# Substitutions in a minibinder against a Mytilus protein

The target was the oncoprotein-induced transcript 3 protein-like from Mytilus, possibly a single domain of it.

Target sequence: IQDPCNVYRSVNDAEKRSTGFYVDWTVDDPISDEILEEDWYRFFSDNGDDMPTSPPGIMNCGTINPLWLNGTLPTFVDGNMTAIACMQTNNSVCEQSYNIVIRNCDGYYVYHLPPSTSNSSYCFGSGPVKCPHEMSSETETLSRLQFCQND

Starting binder: QTIEEIASGMSEDELEALLNRLDDAALPHMMAVGARAKGPVKYSESPVVIAMKEIYHTADRLYREKRAAN

Predicted complex (target, then binder):
């Protein structure tokens, strides 16, 4: 088996997958990982590559039903850590769960991901905040999630 | 009658109410389109979403014009 820290599929420009990217139905196409081939992935984003460890809220992460890590991210010495990703819906913070594997590669994470269900996608990173179309954004960082203004 | 003609006759309050109703309808509709889909779905290509976007963009422009005039 190849070392996943050195052999992975690259996902570039993954900024929309962050918890701060709320889907604006008027302009965005929601991401869906339904067609994802099961493999090891590395996500490249200015917003970071860590999966959120709490439910981000529906319509965040550039998708309708975000997948978040029900657990903690591994340390470098943990090796390949099995984990549970949860799909958040209007009905449940964990409507469906997925078995994933996470590896800390000492400066970045790699993830072994199965395809998700329709209308859902894996989340990575935590900012910057993108406000809905009826609000203006602030110039602040992560704290902006709470301070979007209507207009 | 066009969307422009209908929306031009609406007050600022009526336009705001229309925009709010479109926002409230969008999420349930997009979830319903996705649940019926067999394979990758581009929600922006749904005929209903296209119609909702046209109505929204026209109403929003007119709403903002009326607010700016005040």
């Amino acid at each position: 088996i190849q070392d996943p820290c050195n052999v992975y599929r690259s996902v570039n420009d993954a900024e929309k997958r962050s918890t701060g990217f709320y889907v604006d139905w008027t302009v965005d196409d929601p991401i869906s990982d339904e067609i994802l081939e099961e493999d090891w992935y590395r996500f490249f984003s200015d917003n970071g590559d860590d999966m959120p460890t709490s439910p981000p809220g529906i319509m965040n992460c550039g998708t309708i039903n975000p997948l978040w890590l029900n657990g903690t991210l591994p340390t470098f010495v943990d090796g390949n850590m099995t984990a549970i990703a949860c799909m958040q819906t209007n009905n449940s913070v964990c409507e469906q769960s997925y078995n994933i594997v996470i590896r800390n590669c000492d400066g970045y994470y790699v993830y072994h991901l199965p395809p998700s269900t329709s209308n859902s996608s894996y989340c990575f990173g935590s900012g910057p905040v993108k406000c809905p179309h009826e609000m203006s954004s602030e110039t602040e960082t992560l704290s902006r999630l709470q301070f979007c203004q209507n207009d | 009658q066009t969307i422009e003609e209908i929306a031009s006759g609406m007050s600022e309050d009526e336009l705001e109410a229309l925009l709010n109703r479109l926002d409230d309808a969008a999420l349930p509709h997009m979830m319903a389109v996705g649940a019926r889909a067999k394979g990758p779905v581009k929600y922006s290509e749904s005929p209903v979403v296209i119609a909702m976007k046209e109505i929204y963009h026209t109403a929003d422009r007119l709403y903002r014009e009326k607010r700016a005039a005040n």

Every structure and binding outcome here was computed, and none was measured in an assay.

## 1. Positions 22 and 67

With L to M at position 22 and R to N at position 67, the binder was predicted to fall far behind the starting design, which remained the incumbent. Binder L22 had rested against target W25, while R67 had no steady partner. The variant could not be placed confidently, leaving the cause unresolved.

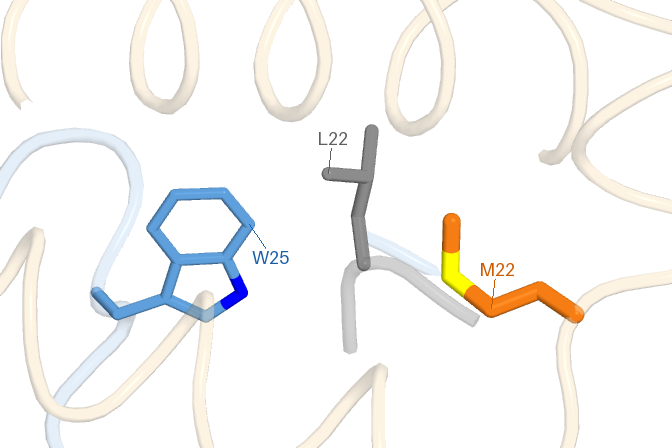
L to M at position 22 beside target W25, overlaid on the earlier pose, with the old side chain gray, the new orange and target residues blue. The close-ups each come from a single predicted structure, whose polar contacts are dashed; the text counts only contacts that most of the models share.

## 2. Position 46

When S to D at position 46 was applied, predicted binding went up, and the variant became the incumbent. Neither side chain at this loop position steadily touched the target. Binder M31 picked up packing against target N90, but any link to the substitution was indirect.

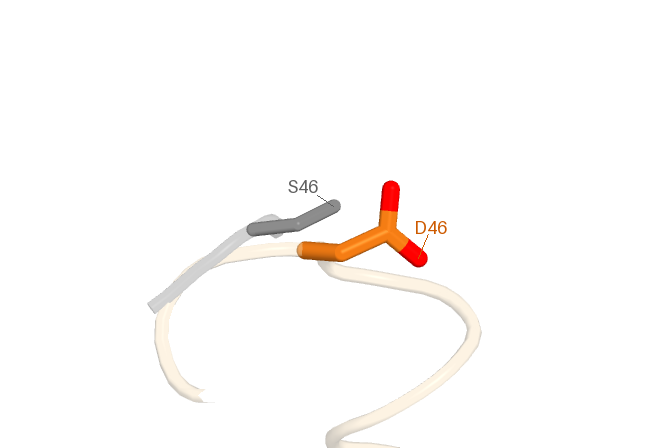
S to D at position 46, with no target residue near enough to draw.

## 3. Positions 23 and 34

For D to N at position 23 with G to V at position 34, the model expected binding to fall sharply. N23 kept the hydrogen bond to target W25 but lost that to H133. V34 pressed against target I64 and N119, which glycine had at most grazed. The pose shifted and binder M30 left target P30 and I64, perhaps because the valine needed room. The incumbent stayed.

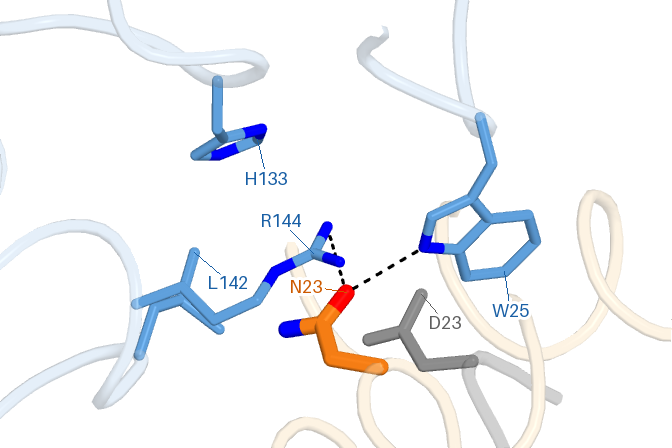
D to N at position 23, with target W25, H133, L142 and R144.

## 4. Positions 30, 37 and 56

The variant with M to R at position 30, A to L at position 37 and Y to R at position 56 was judged a severely impaired binder by the model and was dropped. It had no reliable pose. Binder M30 had lain against target W25, P30 and I64, and Y56 against W25, T26 and H133. Charged arginines plausibly suited this largely nonpolar packing badly.

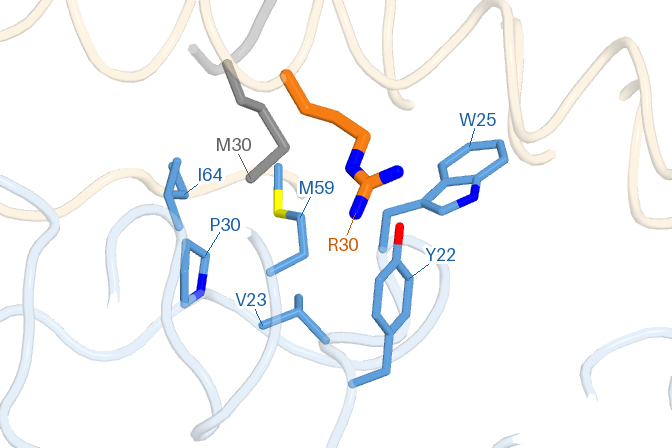
M to R at position 30, with target Y22, V23, W25, P30, M59 and I64.

## 5. Positions 26, 31 and 53

Engineered into the incumbent, A to L at position 26, M to F at position 31 and K to I at position 53 greatly loosened predicted binding and were discarded. Binder A26 and K53 had both touched target W25, and M31 had touched N90. Bulkier or branched replacements may have crowded the site, but no dependable pose emerged to show it.

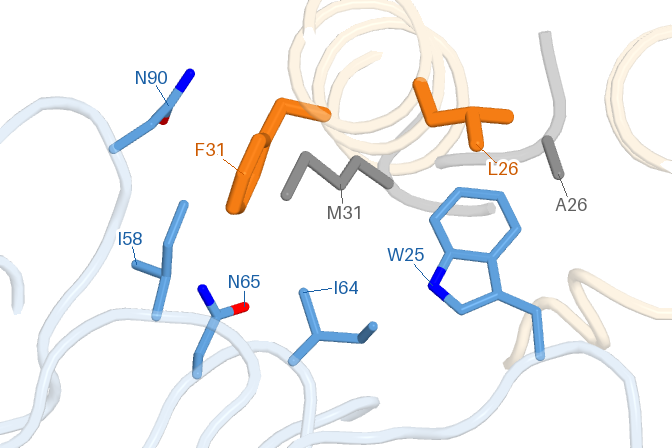
M to F at position 31 and A to L at position 26, with target W25, I58, I64, N65 and N90.

## 6. Positions 19 and 64

The binder was modified by L to M at position 19 and R to E at position 64, and its predicted affinity held roughly steady. Neither position had a stable target contact before or after, which probably explains why even a charge reversal passed quietly. The incumbent was retained.

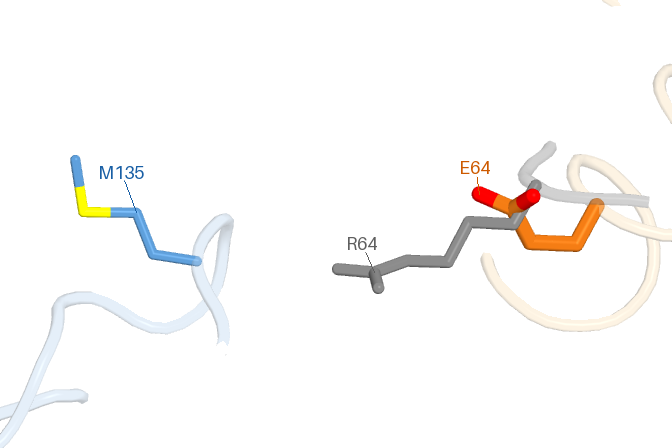
R to E at position 64, near target M135.

## 7. Positions 23, 26 and 56

With D to F at position 23, A to N at position 26 and Y to L at position 56, the binder was expected to underperform the incumbent, which stood. F23 spread across target D24, W25, T26, L145 and F147, while N26 and L56 still touched W25. However, the pose moved, the hydrogen bonds to target H133 disappeared, and binder H57 released the T26 backbone. Broader packing apparently did not compensate.

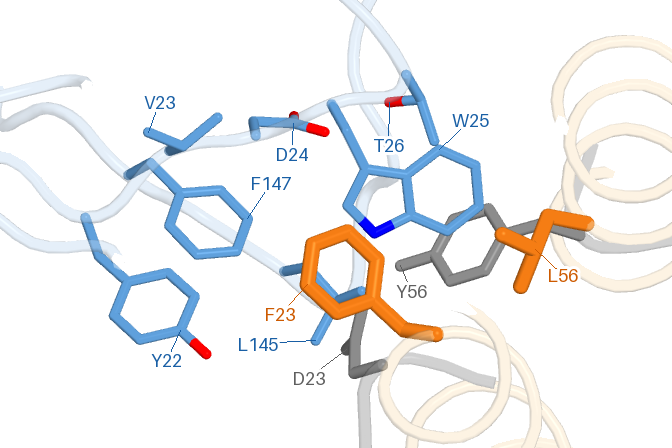
D to F at position 23 and Y to L at position 56, with the old binder overlaid on the new pose and target Y22 through T26, L145 and F147 drawn.

## 8. Positions 22 and 44

When L to A at position 22 and S to L at position 44 were applied, computed binding dropped steeply, and both were set aside. A22 still reached target W25. Binder S44 had hydrogen-bonded to target D29, whereas L44 merely lay against D28 and D29, a poor chemical match for acidic residues. Binder D23 and Y56 also lost hold of target H133.

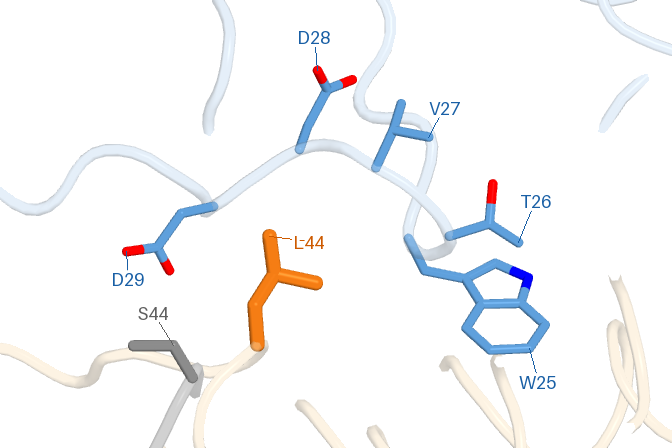
S to L at position 44, with target W25 through D29.

## 9. Positions 34 and 40

For G to L at position 34 with P to D at position 40, the model expected a large fall in binding, so the incumbent stayed. No convincing pose was found. Binder P40 had packed on target I35, and aspartate would put a charge there, near acidic E34. As in variant 3, enlarging binder G34 accompanied a heavy loss, though again alongside another substitution.

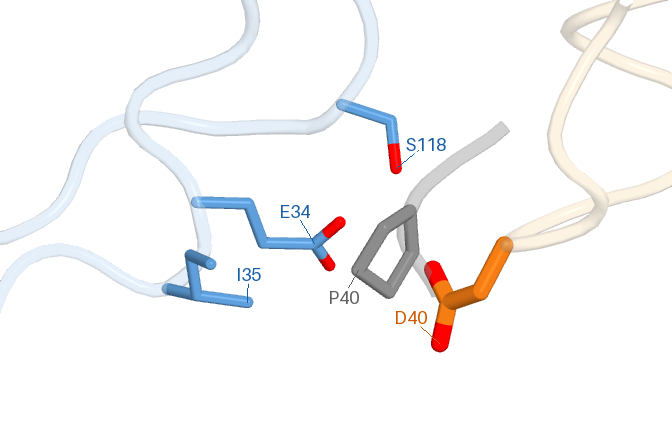
P to D at position 40, overlaid on the earlier pose, with target E34, I35 and S118.

## 10. Positions 31 and 53

The variant with M to Q at position 31 and K to R at position 53 was an improved binder by prediction and became the incumbent. Q31 only brushed target I64, N90 and N119. Binder K53 had simply packed on target W25 and T26, but R53 also reached V27 and hydrogen-bonded to the backbone of W25, T26 and D28. A guanidinium can serve several carbonyls at once, making arginine the likelier contributor, though it was not tested alone.

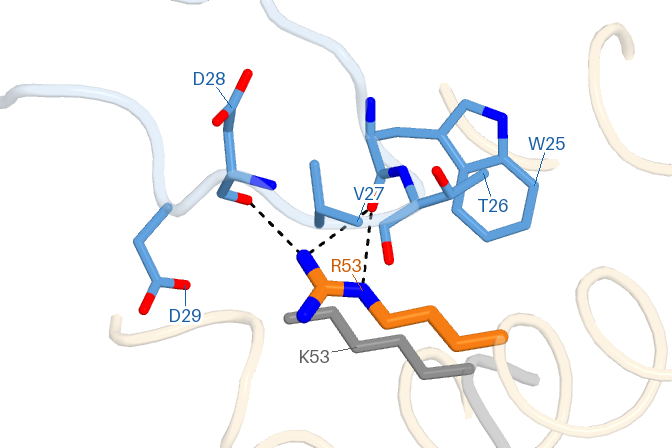
K to R at position 53, with target W25 through D29.

## 11. Position 39

Built into the incumbent, G to L at position 39 essentially preserved predicted binding and was not kept. The glycine had skimmed target E34 and S118, and the leucine found no lasting partner. This loop position seemed to tolerate bulk without profiting from it.

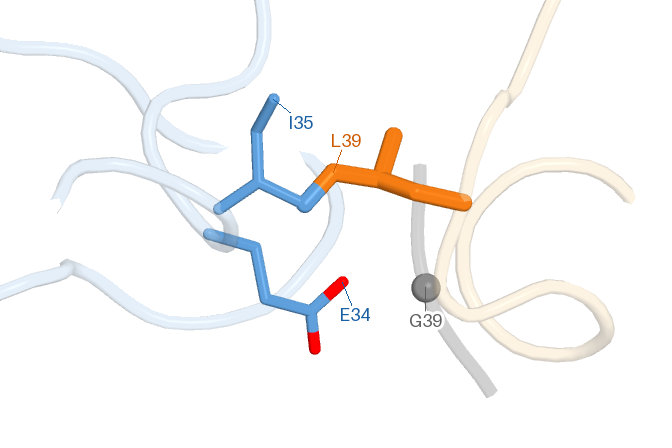
G to L at position 39, with target E34 and I35.

## 12. Positions 26, 42 and 67

The binder received A to W at position 26, K to M at position 42 and R to K at position 67, and its modelled affinity fell. W26 added target M59 to its W25 contact, while position 42 remained marginal to target D29. Binder R67 had by now formed a salt bridge with target E140, which K67 lacked, and binder Y56 lost a hydrogen bond to target R144. These losses may have outweighed the added packing, and the incumbent stayed.

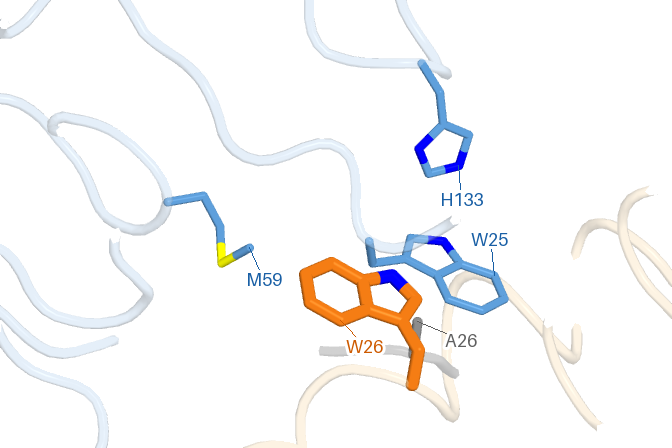
A to W at position 26, with target W25, M59 and H133.

## 13. Positions 29 and 60

With H to Y at position 29 and D to L at position 60, the binder was predicted to outbind the incumbent and replaced it. Position 29 made no steady target contact either way. Binder D60 gave up a salt bridge with target R144, and L60 only grazed L142. The contacts did not explain the gain, although leucine's stronger preference for helices might have helped.

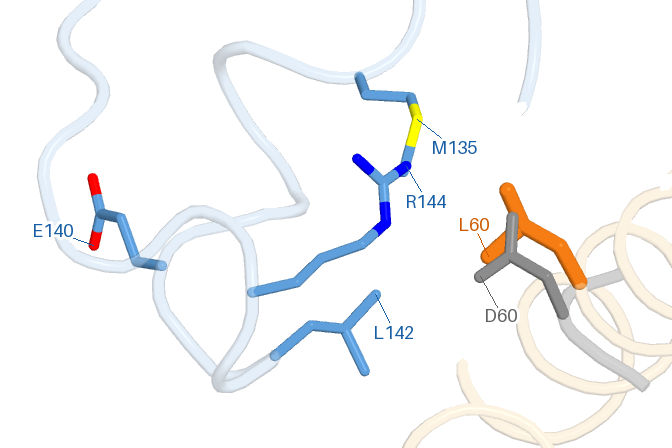
D to L at position 60, with target M135, E140, L142 and R144.

## 14. Positions 23 and 30

When D to S at position 23 and M to L at position 30 were applied, predicted binding went down heavily, and neither was kept. Binder D23 had hydrogen-bonded to target W25 and formed a salt bridge with R144, both of which serine scarcely reached. L30 retained target W25 but lost the methionine's contacts with P30, I64 and N119. Either loss of reach could have been responsible.

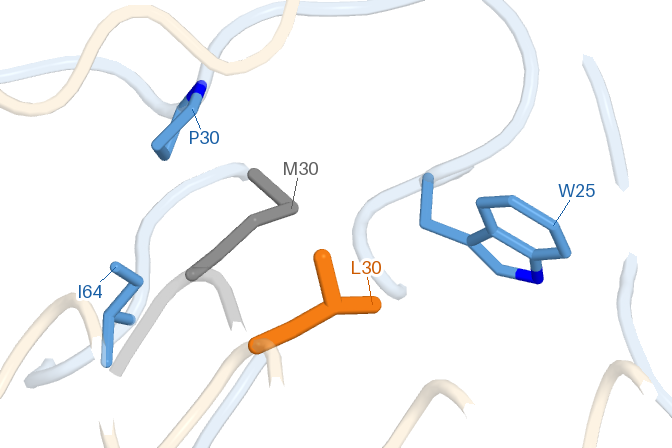
M to L at position 30, with target W25, P30 and I64.

## 15. Positions 35 and 53

For A to K at position 35 with R to D at position 53, the model expected binding to fall, and the incumbent stood. K35 gained a salt bridge with target E95. D53, short and unable to donate side-chain hydrogen bonds, lost the arginine's grip on the target backbone and touched only T26. That probably cost more than the bridge returned.

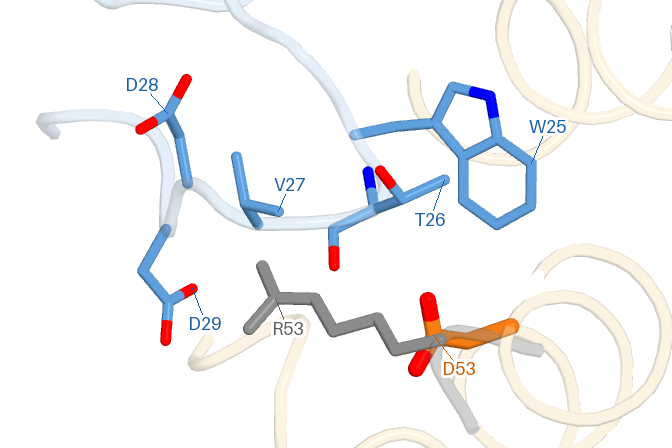
R to D at position 53, with target W25 through D29.

## 16. Positions 19, 28 and 31

The variant with L to M at position 19, P to A at position 28 and Q to N at position 31 earned a prediction of improved binding and became the incumbent. M19 left target L142, N31 gave up a hydrogen bond to target N90, and position 28 stayed out of contact. The contacts therefore offered no explanation. Removing a proline from the binder's second helix may have stabilized it, but that substitution was not isolated.

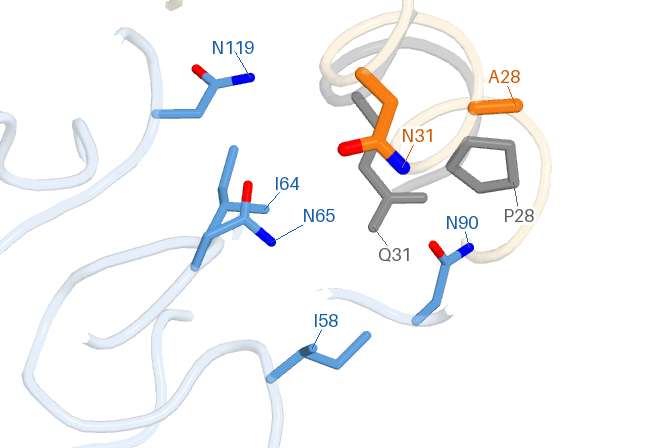
Q to N at position 31 and P to A at position 28, with target I58, I64, N65, N90 and N119.

## 17. Positions 27 and 37

Introduced into the incumbent, L to M at position 27 and A to E at position 37 loosened predicted binding and were dropped. M27 packed on target M59, which leucine had only skirted, while E37 lost alanine's faint touch on target S118. These small changes did not account for the decline.

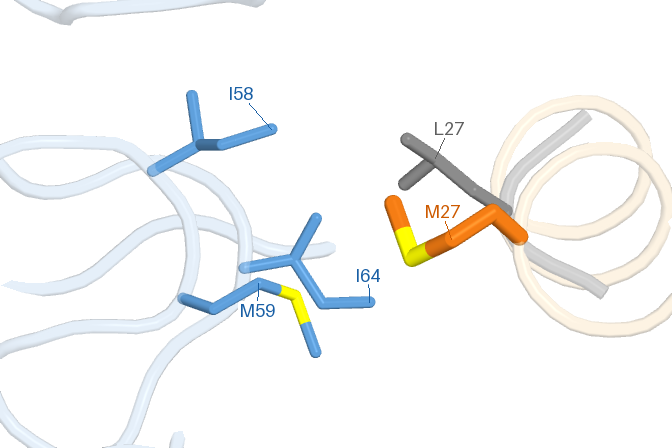
L to M at position 27, with target I58, M59 and I64.

## What the predictions favored

Variant 16 was the best design, with a confidently modelled interface and far better predicted binding than the start. It carried M19, A28, Y29, N31, D46, R53 and L60.

Final binder: QTIEEIASGMSEDELEALMNRLDDAALAYMNAVGARAKGPVKYSEDPVVIAMREIYHTALRLYREKRAAN

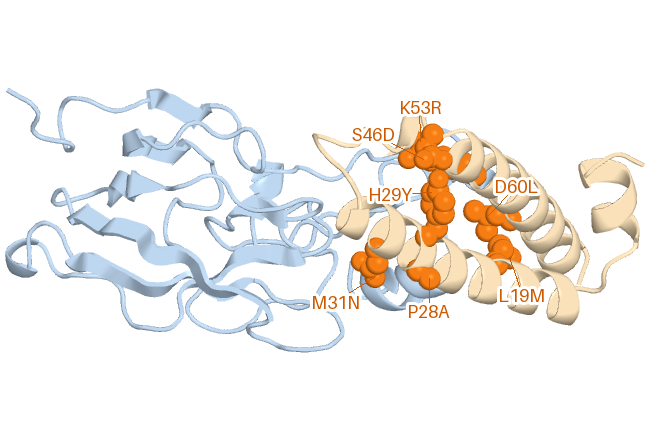
The final complex, with the target pale blue, the binder pale orange and side chains differing from the start as orange spheres.

The predictions favored a binder built around target W25, with a small A26, a nonpolar M52 and an aromatic Y56 packed against it, and a long, flexible M30 reaching target I64. Polar anchors surrounded this core. Binder R53 and H57 hydrogen-bonded to the backbone of the target's W25 loop, acidic D23 engaged target W25 and R144, and R64 paired with target E140. In the binder's loop, P40 covered target I35, Y43 met P30 and N119, and the small hydroxyl of S44 suited D29.

The computed results argued against bulk at binder positions 26 and 34, against replacing D23, M30, S44 or Y56, and against an acid at position 53. All those changes came in combinations, so each warning remains an inference. Extra packing did not rescue variants that lost polar anchors, and several predicted gains came with no better contact at the substituted positions, suggesting that the binder's own conformation mattered too.